# Fitting a helical minibinder to a lipocalin-like domain

This site on a lipocalin-like domain-containing protein from Actinomycetes mixes aromatic and aliphatic side chains with arginines and accessible backbone groups. A binder has to cover nonpolar surface without leaving buried polar groups short of partners.

Target sequence: MKGVPSMTITGHAAARNGREAREEVRRKLLGAWQLVSYTARSTEGEVIHPLGTTPYGLIVYTAEGYMSAQLGRGDRSPMRSARLEDAAADELTQAAAGYLAYGGPFEVVDPVTVEHHVTTSLFPNWIGRSQVRKVRFEGALLKLSVAAPTRLWGAERTAELTWSRLA

Starting minibinder, 65 residues: GMTKNEIIDEAYEDFKRIFPKGDNKVAEALFQMFQIQVAEAPDEDAEYYEGELETYVAVLEKLAQ

Computed backbone of the complex, before any changes:
Amino acid sequence: MKGVPSMTITGHAAARNGREAREEVRRKLLGAWQLVSYTARSTEGEVIHPLGTTPYGLIVYTAEGYMSAQLGRGDRSPMRSARLEDAAADELTQAAAGYLAYGGPFEVVDPVTVEHHVTTSLFPNWIGRSQVRKVRFEGALLKLSVAAPTRLWGAERTAELTWSRLA
Amino acid sequence: GMTKNEIIDEAYEDFKRIFPKGDNKVAEALFQMFQIQVAEAPDEDAEYYEGELETYVAVLEKLAQ
Repeated sequence: MKGVPSMTITGHAAARNGREAREEVRRKLLGAWQLVSYTARSTEGEVIHPLGTTPYGLIVYTAEGYMSAQLGRGDRSPMRSARLEDAAADELTQAAAGYLAYGGPFEVVDPVTVEHHVTTSLFPNWIGRSQVRKVRFEGALLKLSVAAPTRLWGAERTAELTWSRLA
Repeated sequence: GMTKNEIIDEAYEDFKRIFPKGDNKVAEALFQMFQIQVAEAPDEDAEYYEGELETYVAVLEKLAQ
């Protein structure tokens, strides 16, 4: 007689441990983080900086399940005018092209992966899309990297953002 | 049509051709952001970004004048 397959004690413990690992990662993400670096590394180890060598940024994860991220080039110039609508076109271009701002729900889908479901974005084309990030904690640092390499600056590279905790 | 990676590579070659010294901060920001935007887009959006490549090049050429 074929019995109904059931989770073994070992398999049940493994499933519980996986859930506990995801919950621990989620808890560790909560709070506010300051950008330390944004790099993209080739398979040969060559590094480029997609937002220059002095980027700045903030990412926040809330207990209610939302994230918000802003990051920009460190060399963005202040506008000469006190009013945004009076800025020259090249000033507006430099400001916008040097900045990322987006947010929405997040979910830790396994112990090394977070999904960001973008509902708000400076670049409207990201609204309604999801980002998949690999998550690694390295001492006091949070490292978020793209899920798979892509071509950047003429080579196959993995992009990675390094964050330090603010709160 | 072009893949995302082919679009990204062509955008880099266009930037280098138009700004061989790489010394225009506005152009560098546009190039870097175009790379990021295409890299973050799903593969099915490649046709859209292939079309955007012509606009990107035109803007870079205008900045170089």

All structures and binding effects here are computed predictions, not experimental results. Each trial makes substitutions in the template, meaning the best design so far, and is compared with it.

## The central helix and its flanks

Trial 1, Q35E/E40A, is predicted to impair binding severely. In the template's second helix, Q35 lies against the target's W153 and hydrogen-bonds to its backbone, while binder E40 touches target W126 and forms a salt bridge with R133. The variant cannot be placed reliably, and the two effects cannot be separated.

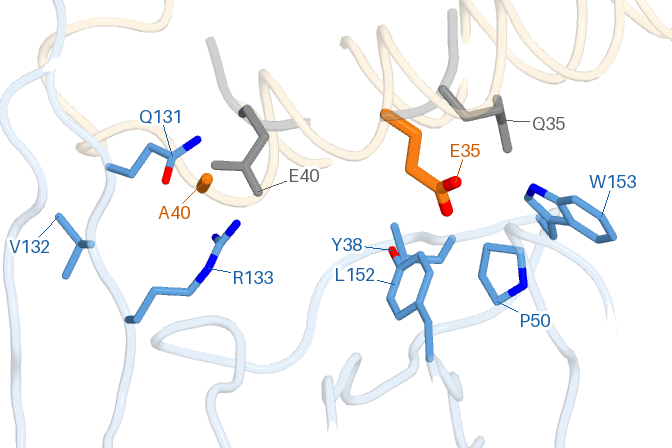
E40A and Q35E near target Y38, R133 and W153, with old side chains gray, new ones orange and target residues blue. These views use one predicted model apiece and draw its polar contacts as dashes; only those that persist from model to model count as bonds in the text.

With Q32L/M33Q/I36M in trial 2, predicted binding is weaker. Binder L32 cannot keep the glutamine's hydrogen bond to target R73, and binder Q33 trades contact with target L100 for hydrogen bonds to nearby backbone. Binder I36 reaches the target's Y38, P50, L51, L100 and W126, whereas methionine retains only L100. Binder Q35 also loses its hold on target W153, so the new polar bonds apparently fail to cover the losses.

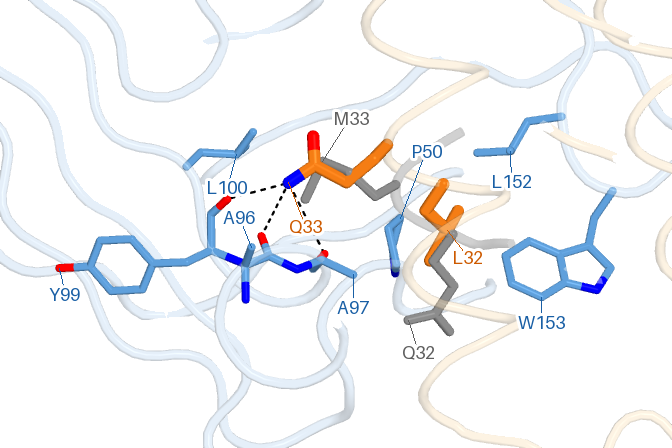
M33Q and Q32L with target P50, A97, L100 and W153.

Trial 3 makes Y12F/F31W, and predicted binding weakens. Both original binder rings rest against target W153, with the tyrosine also reaching G154. Removing a hydroxyl and enlarging a ring look conservative, but no dependable complex emerges to show which matters.

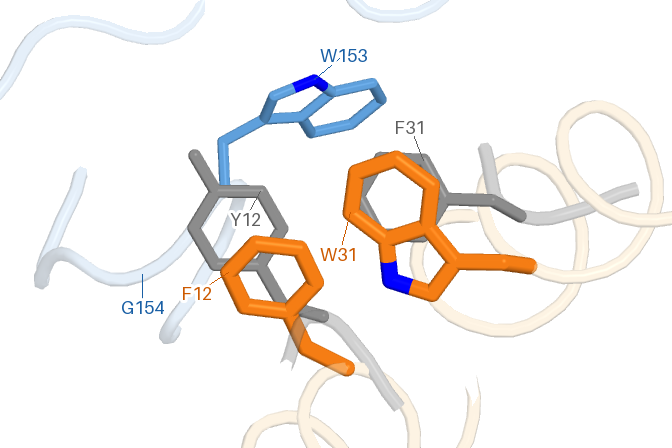
Y12F and F31W beside target W153 and G154.

Q35F/D45M, trial 4, gives much weaker predicted binding. Phenylalanine lacks the amide that bonds to the backbone of target W153, and methionine cannot replace the salt bridge from binder D45 to target R129. Either loss could contribute, though the variant's placement is too uncertain to tell.

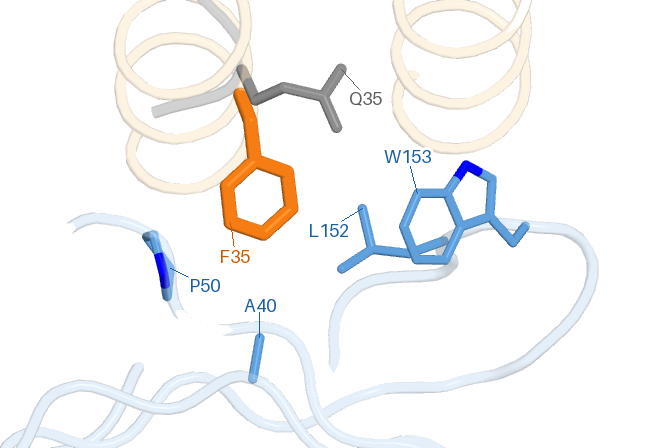
Q35F among target A40, P50, L152 and W153.

In trial 5, V26M/E44N leaves predicted binding about the same, and the template stays. Binder M26 keeps contact with target T93 while exchanging Q94 for D90. Binder N44 gives up a salt bridge to target R129, which suggests that this charge pair is dispensable or offset by other changes.

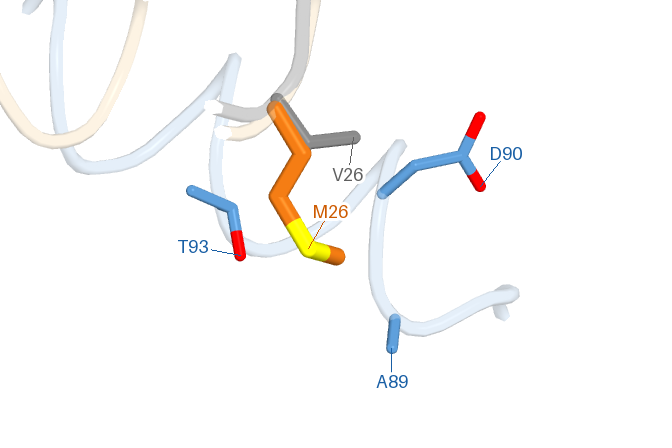
V26M near target A89, D90 and T93, with the old binder laid onto the new pose.

Trial 6, Q32F, is predicted to improve binding greatly. The glutamine touches the target's P50 and W153 and hydrogen-bonds to R73. Phenylalanine gives up that bond, keeps the packing and extends it to target Y38, L51 and L100. A broad nonpolar ring seems to suit this patch better than an amide, and it reaches residues that the leucine in trial 2 does not. This variant becomes the template.

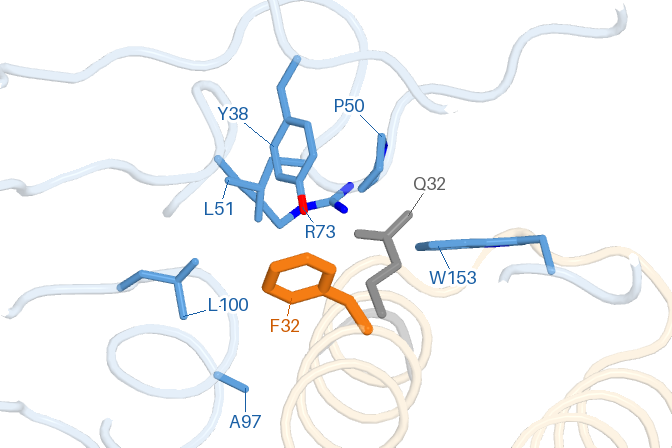
Q32F with target Y38, P50, L51, R73, L100 and W153.

For Q35E/E40G in trial 7, predicted binding is far weaker. The binder shifts, and its G40 makes a backbone hydrogen bond with target V132 in place of the contacts with W126 and R133. Binder E35 still bonds to the backbone of target W153 but no longer packs against that residue. A charge in nonpolar surroundings and a glycine in a helix are both plausible costs.

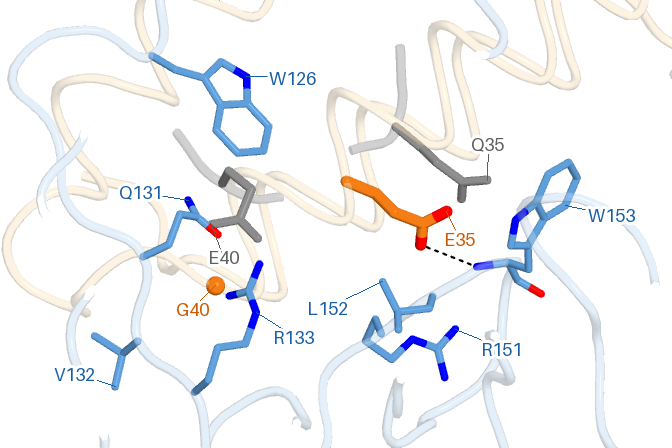
Q35E and E40G with target W126, V132, R133 and W153.

## The first two helices and the loop beyond

Trial 8 combines F15Y/V26A/F31S and sharply weakens predicted binding. In the template, F15 has no lasting target contact, V26 touches target Q94, and binder F31 touches target W153. The smaller side chains may remove useful packing, but there is no trustworthy pose in which to check.

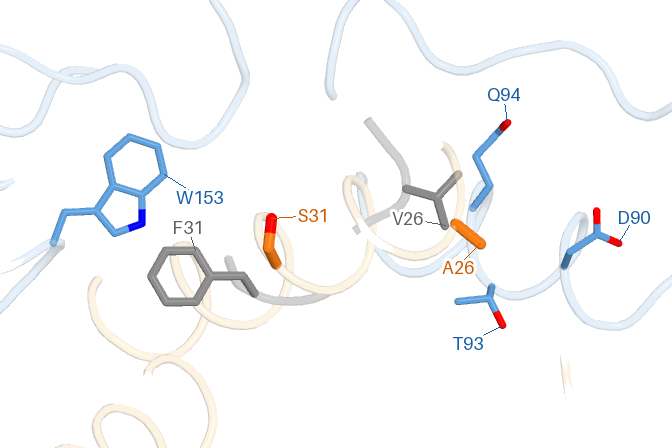
V26A and F31S with target D90, T93, Q94 and W153.

Trial 9 combines E10Q/F15Y/V26A and strengthens predicted binding. Binder positions 10 and 15 make no persistent target contact before or after. Binder A26 meets the target's D90 and T93 as well as Q94, perhaps because a small side chain allows a closer approach. No substitution is isolated, and all three enter the template. The contrast with trial 8 points to F31S, or the absence of E10Q, as the difficulty there.

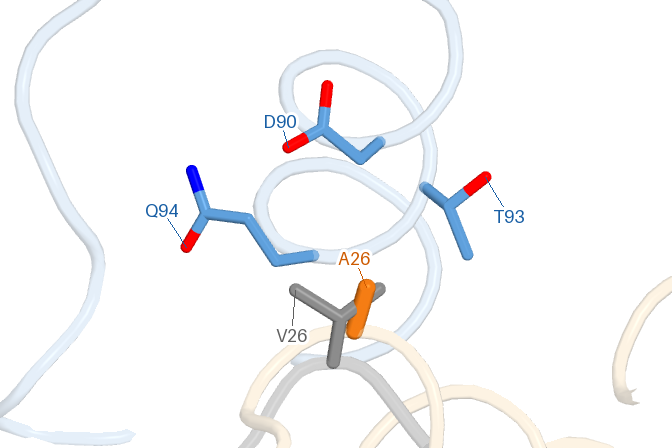
V26A beside target D90, T93 and Q94.

E28Q/M33I/P42Q, trial 10, is predicted to impair binding. Binder Q28 reduces a salt bridge with target R73 to a hydrogen bond. Binder I33 keeps target A97 but misses L100, and the loop's Q42 only grazes target R129, where proline sits against it. Several modest losses may add up.

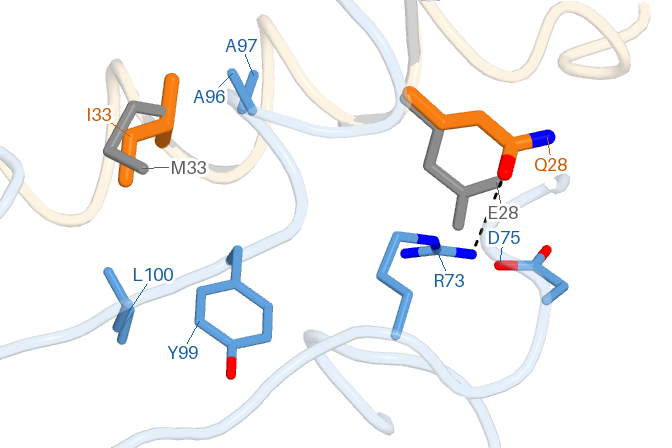
M33I and E28Q with target R73, D75, A97 and L100.

Trial 11 introduces Y12I/F31A/P42D, and predicted binding is much weaker. Two binder rings that contact target W153 disappear together, and the loop exchanges a rigid proline for an acid. Lost aromatic packing is a reasonable suspect, although the variant has no reliable docked arrangement to confirm it.

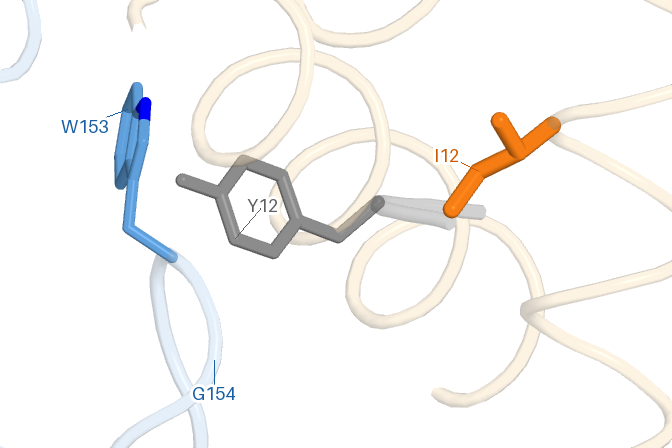
Y12I near target W153 and G154, with the variant laid onto the earlier design's pose.

With F31S/E40V in trial 12, predicted binding is stronger. The pose shifts, and binder V40 lies against target Q131 and pairs backbone to backbone with V132, giving up the glutamate's salt bridge to target R133. Binder S31 still touches target W153, now joined by binder Y15 and E28. That rearrangement may explain why serine is accommodated here despite trial 8. Both substitutions are carried forward, and neither can take the credit alone.

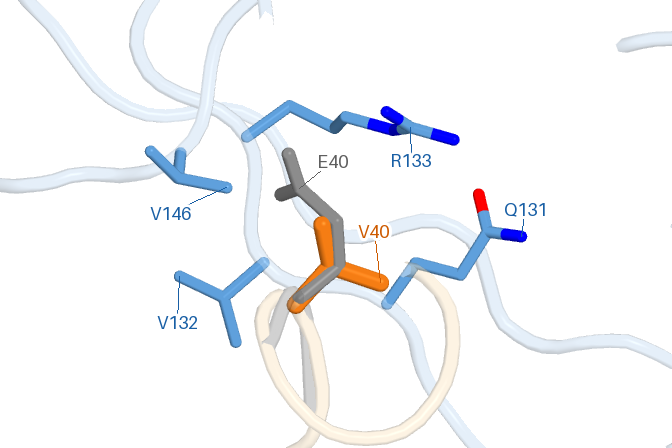
E40V with target Q131, V132, R133 and V146, the old binder laid onto the new pose.

Trial 13, Q35R, is predicted to impair binding heavily. Arginine only brushes the target's L152 and W153, losing the glutamine's backbone hydrogen bond and close packing. Binder N5 also lets go of target T150 and R151. This trial isolates position 35 and suggests that a long, charged side chain fits it poorly.

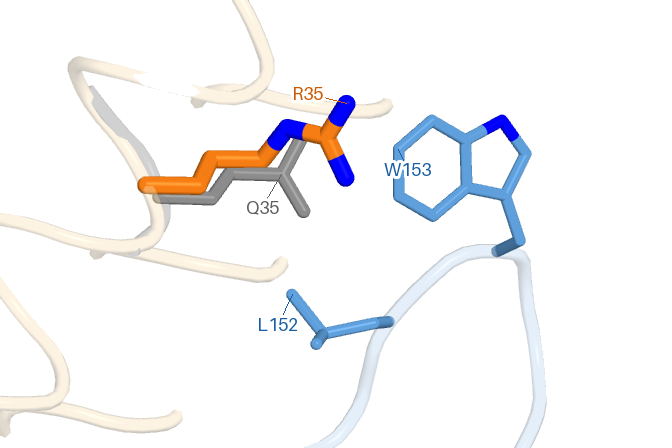
Q35R beside target L152 and W153.

## The third helix

Y48T, trial 14, makes little difference to predicted binding and is not kept. The tyrosine bonds to the backbone of target N125 and leans on R129, while threonine makes no stable contact. The binder shifts, losing some first-helix contacts but restoring the salt bridge from its E28 to target R73, which may compensate.

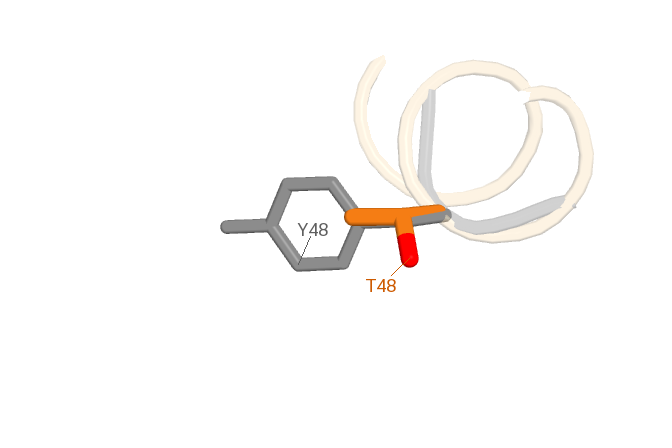
Y48T with the old binder laid onto the new pose and no target residue close enough to draw.

After Y49E in trial 15, predicted binding is essentially unchanged, so the template stands. The tyrosine's contact with target R129 disappears, and glutamate forms no lasting salt bridge in its place. An opposite charge nearby does not guarantee pairing. The binder shifts, with gains and losses resembling those of trial 14.

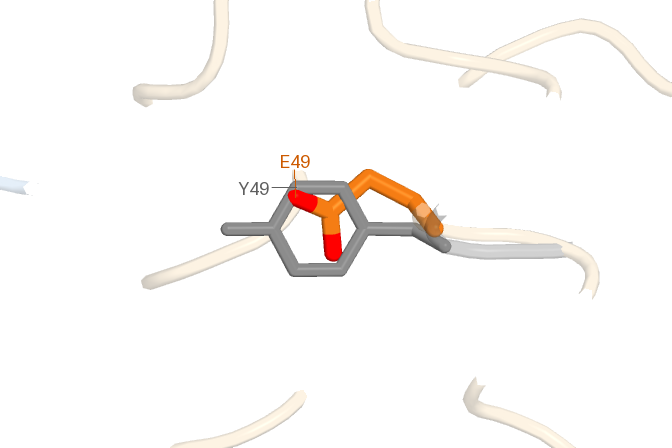
Y49E with the old binder laid onto the new pose and no target residue within drawing range.

## Along the second helix

Trial 16, M33K, leaves predicted binding about level and is not adopted. Methionine contacts the target's L51 and L100, whereas lysine, in a shifted pose, lies along A97 and hydrogen-bonds to the backbone of A96. Its aliphatic stem and polar tip seem to offer a comparable alternative.

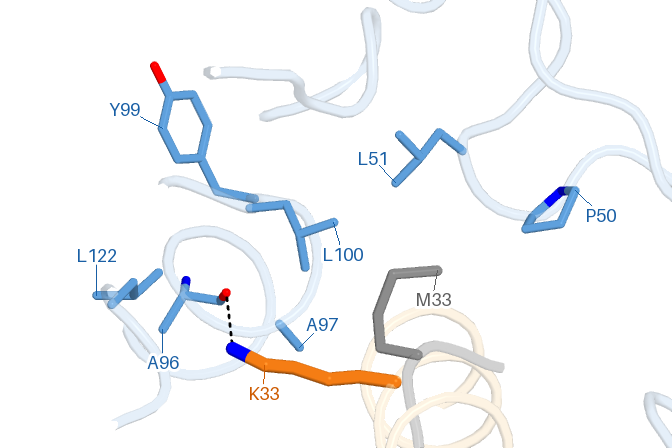
M33K among target L51, A96, A97 and L100.

In trial 17, Q35F/P42N makes predicted binding far weaker. It removes the binder amide that bonds to target W153 and the proline that rests on target S130 and V132. The new contacts cannot be established with confidence, but the result echoes trial 4, which shares Q35F.

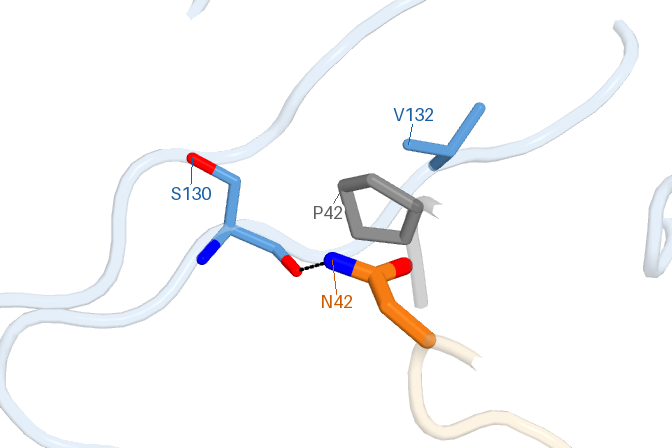
P42N beside target S130 and V132.

L30E in trial 18 has no appreciable effect on predicted binding, and the template is retained. Binder L30 touches target T93 and A97 in the starting design, but in the current pose neither leucine nor glutamate engages the target steadily. That probably explains why a charge is tolerated.

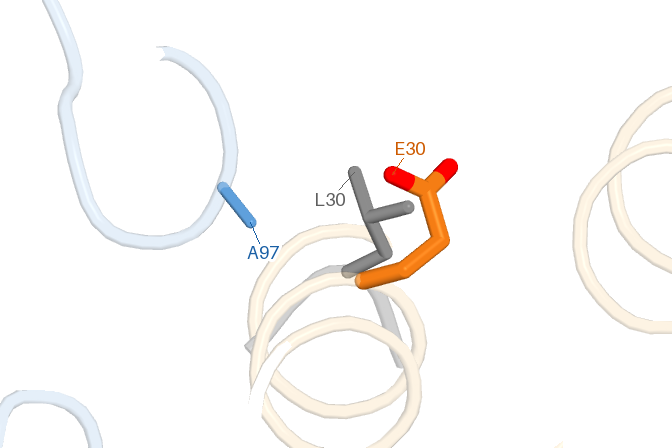
L30E near target A97.

Trial 19, Q35L/Q37F/Y49E, is predicted to impair binding greatly. Binder L35 touches target L152 but loses the packing and hydrogen bond with W153. Binder F37 keeps target W126 and gains R129 while dropping a hydrogen bond to Q131, and binder E49 again finds no steady partner. Since Y49E alone changes little, the two glutamine replacements are the likelier causes.

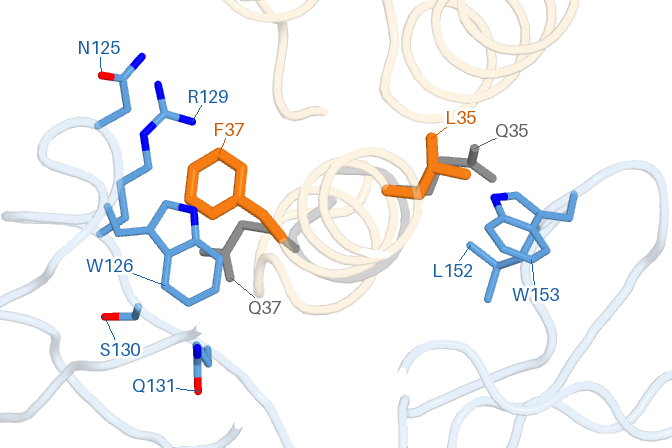
Q37F and Q35L with target W126, R129, Q131, L152 and W153.

## The whole interface

The best design overall comes from trial 12. It carries E10Q/F15Y/V26A/F31S/Q32F/E40V, and its predicted binding is much stronger than that of the starting design.

Final sequence: GMTKNEIIDQAYEDYKRIFPKGDNKAAEALSFMFQIQVAVAPDEDAEYYEGELETYVAVLEKLAQ

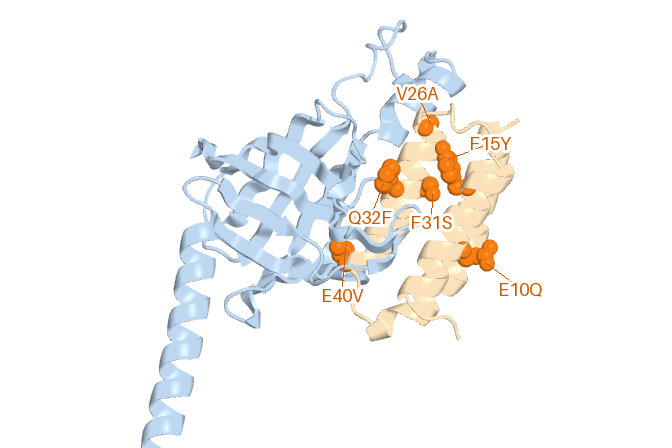
The final complex, with the target pale blue, the binder pale orange and side chains that differ from the start as orange spheres.

The predictions favor a second helix with phenylalanine at position 32, covering the nonpolar patch around target P50, and glutamine at 35, bonding to the backbone of target W153. Single substitutions support both choices. Every variant that replaces binder Q35 fares far worse, even one that keeps the hydrogen bond, so size and neutrality probably matter too.

Combined substitutions give less direct support for isoleucine at binder position 36, a small residue at 26, tyrosine at 12, proline at 42, and valine at 40 together with serine at 31. Binder positions 30, 33, 48 and 49 each tolerate the polar replacement tried there alone. The predictions disfavor charged or purely hydrophobic residues at 35, and they argue against removing the binder's rings around target W153 unless other side chains take over that packing.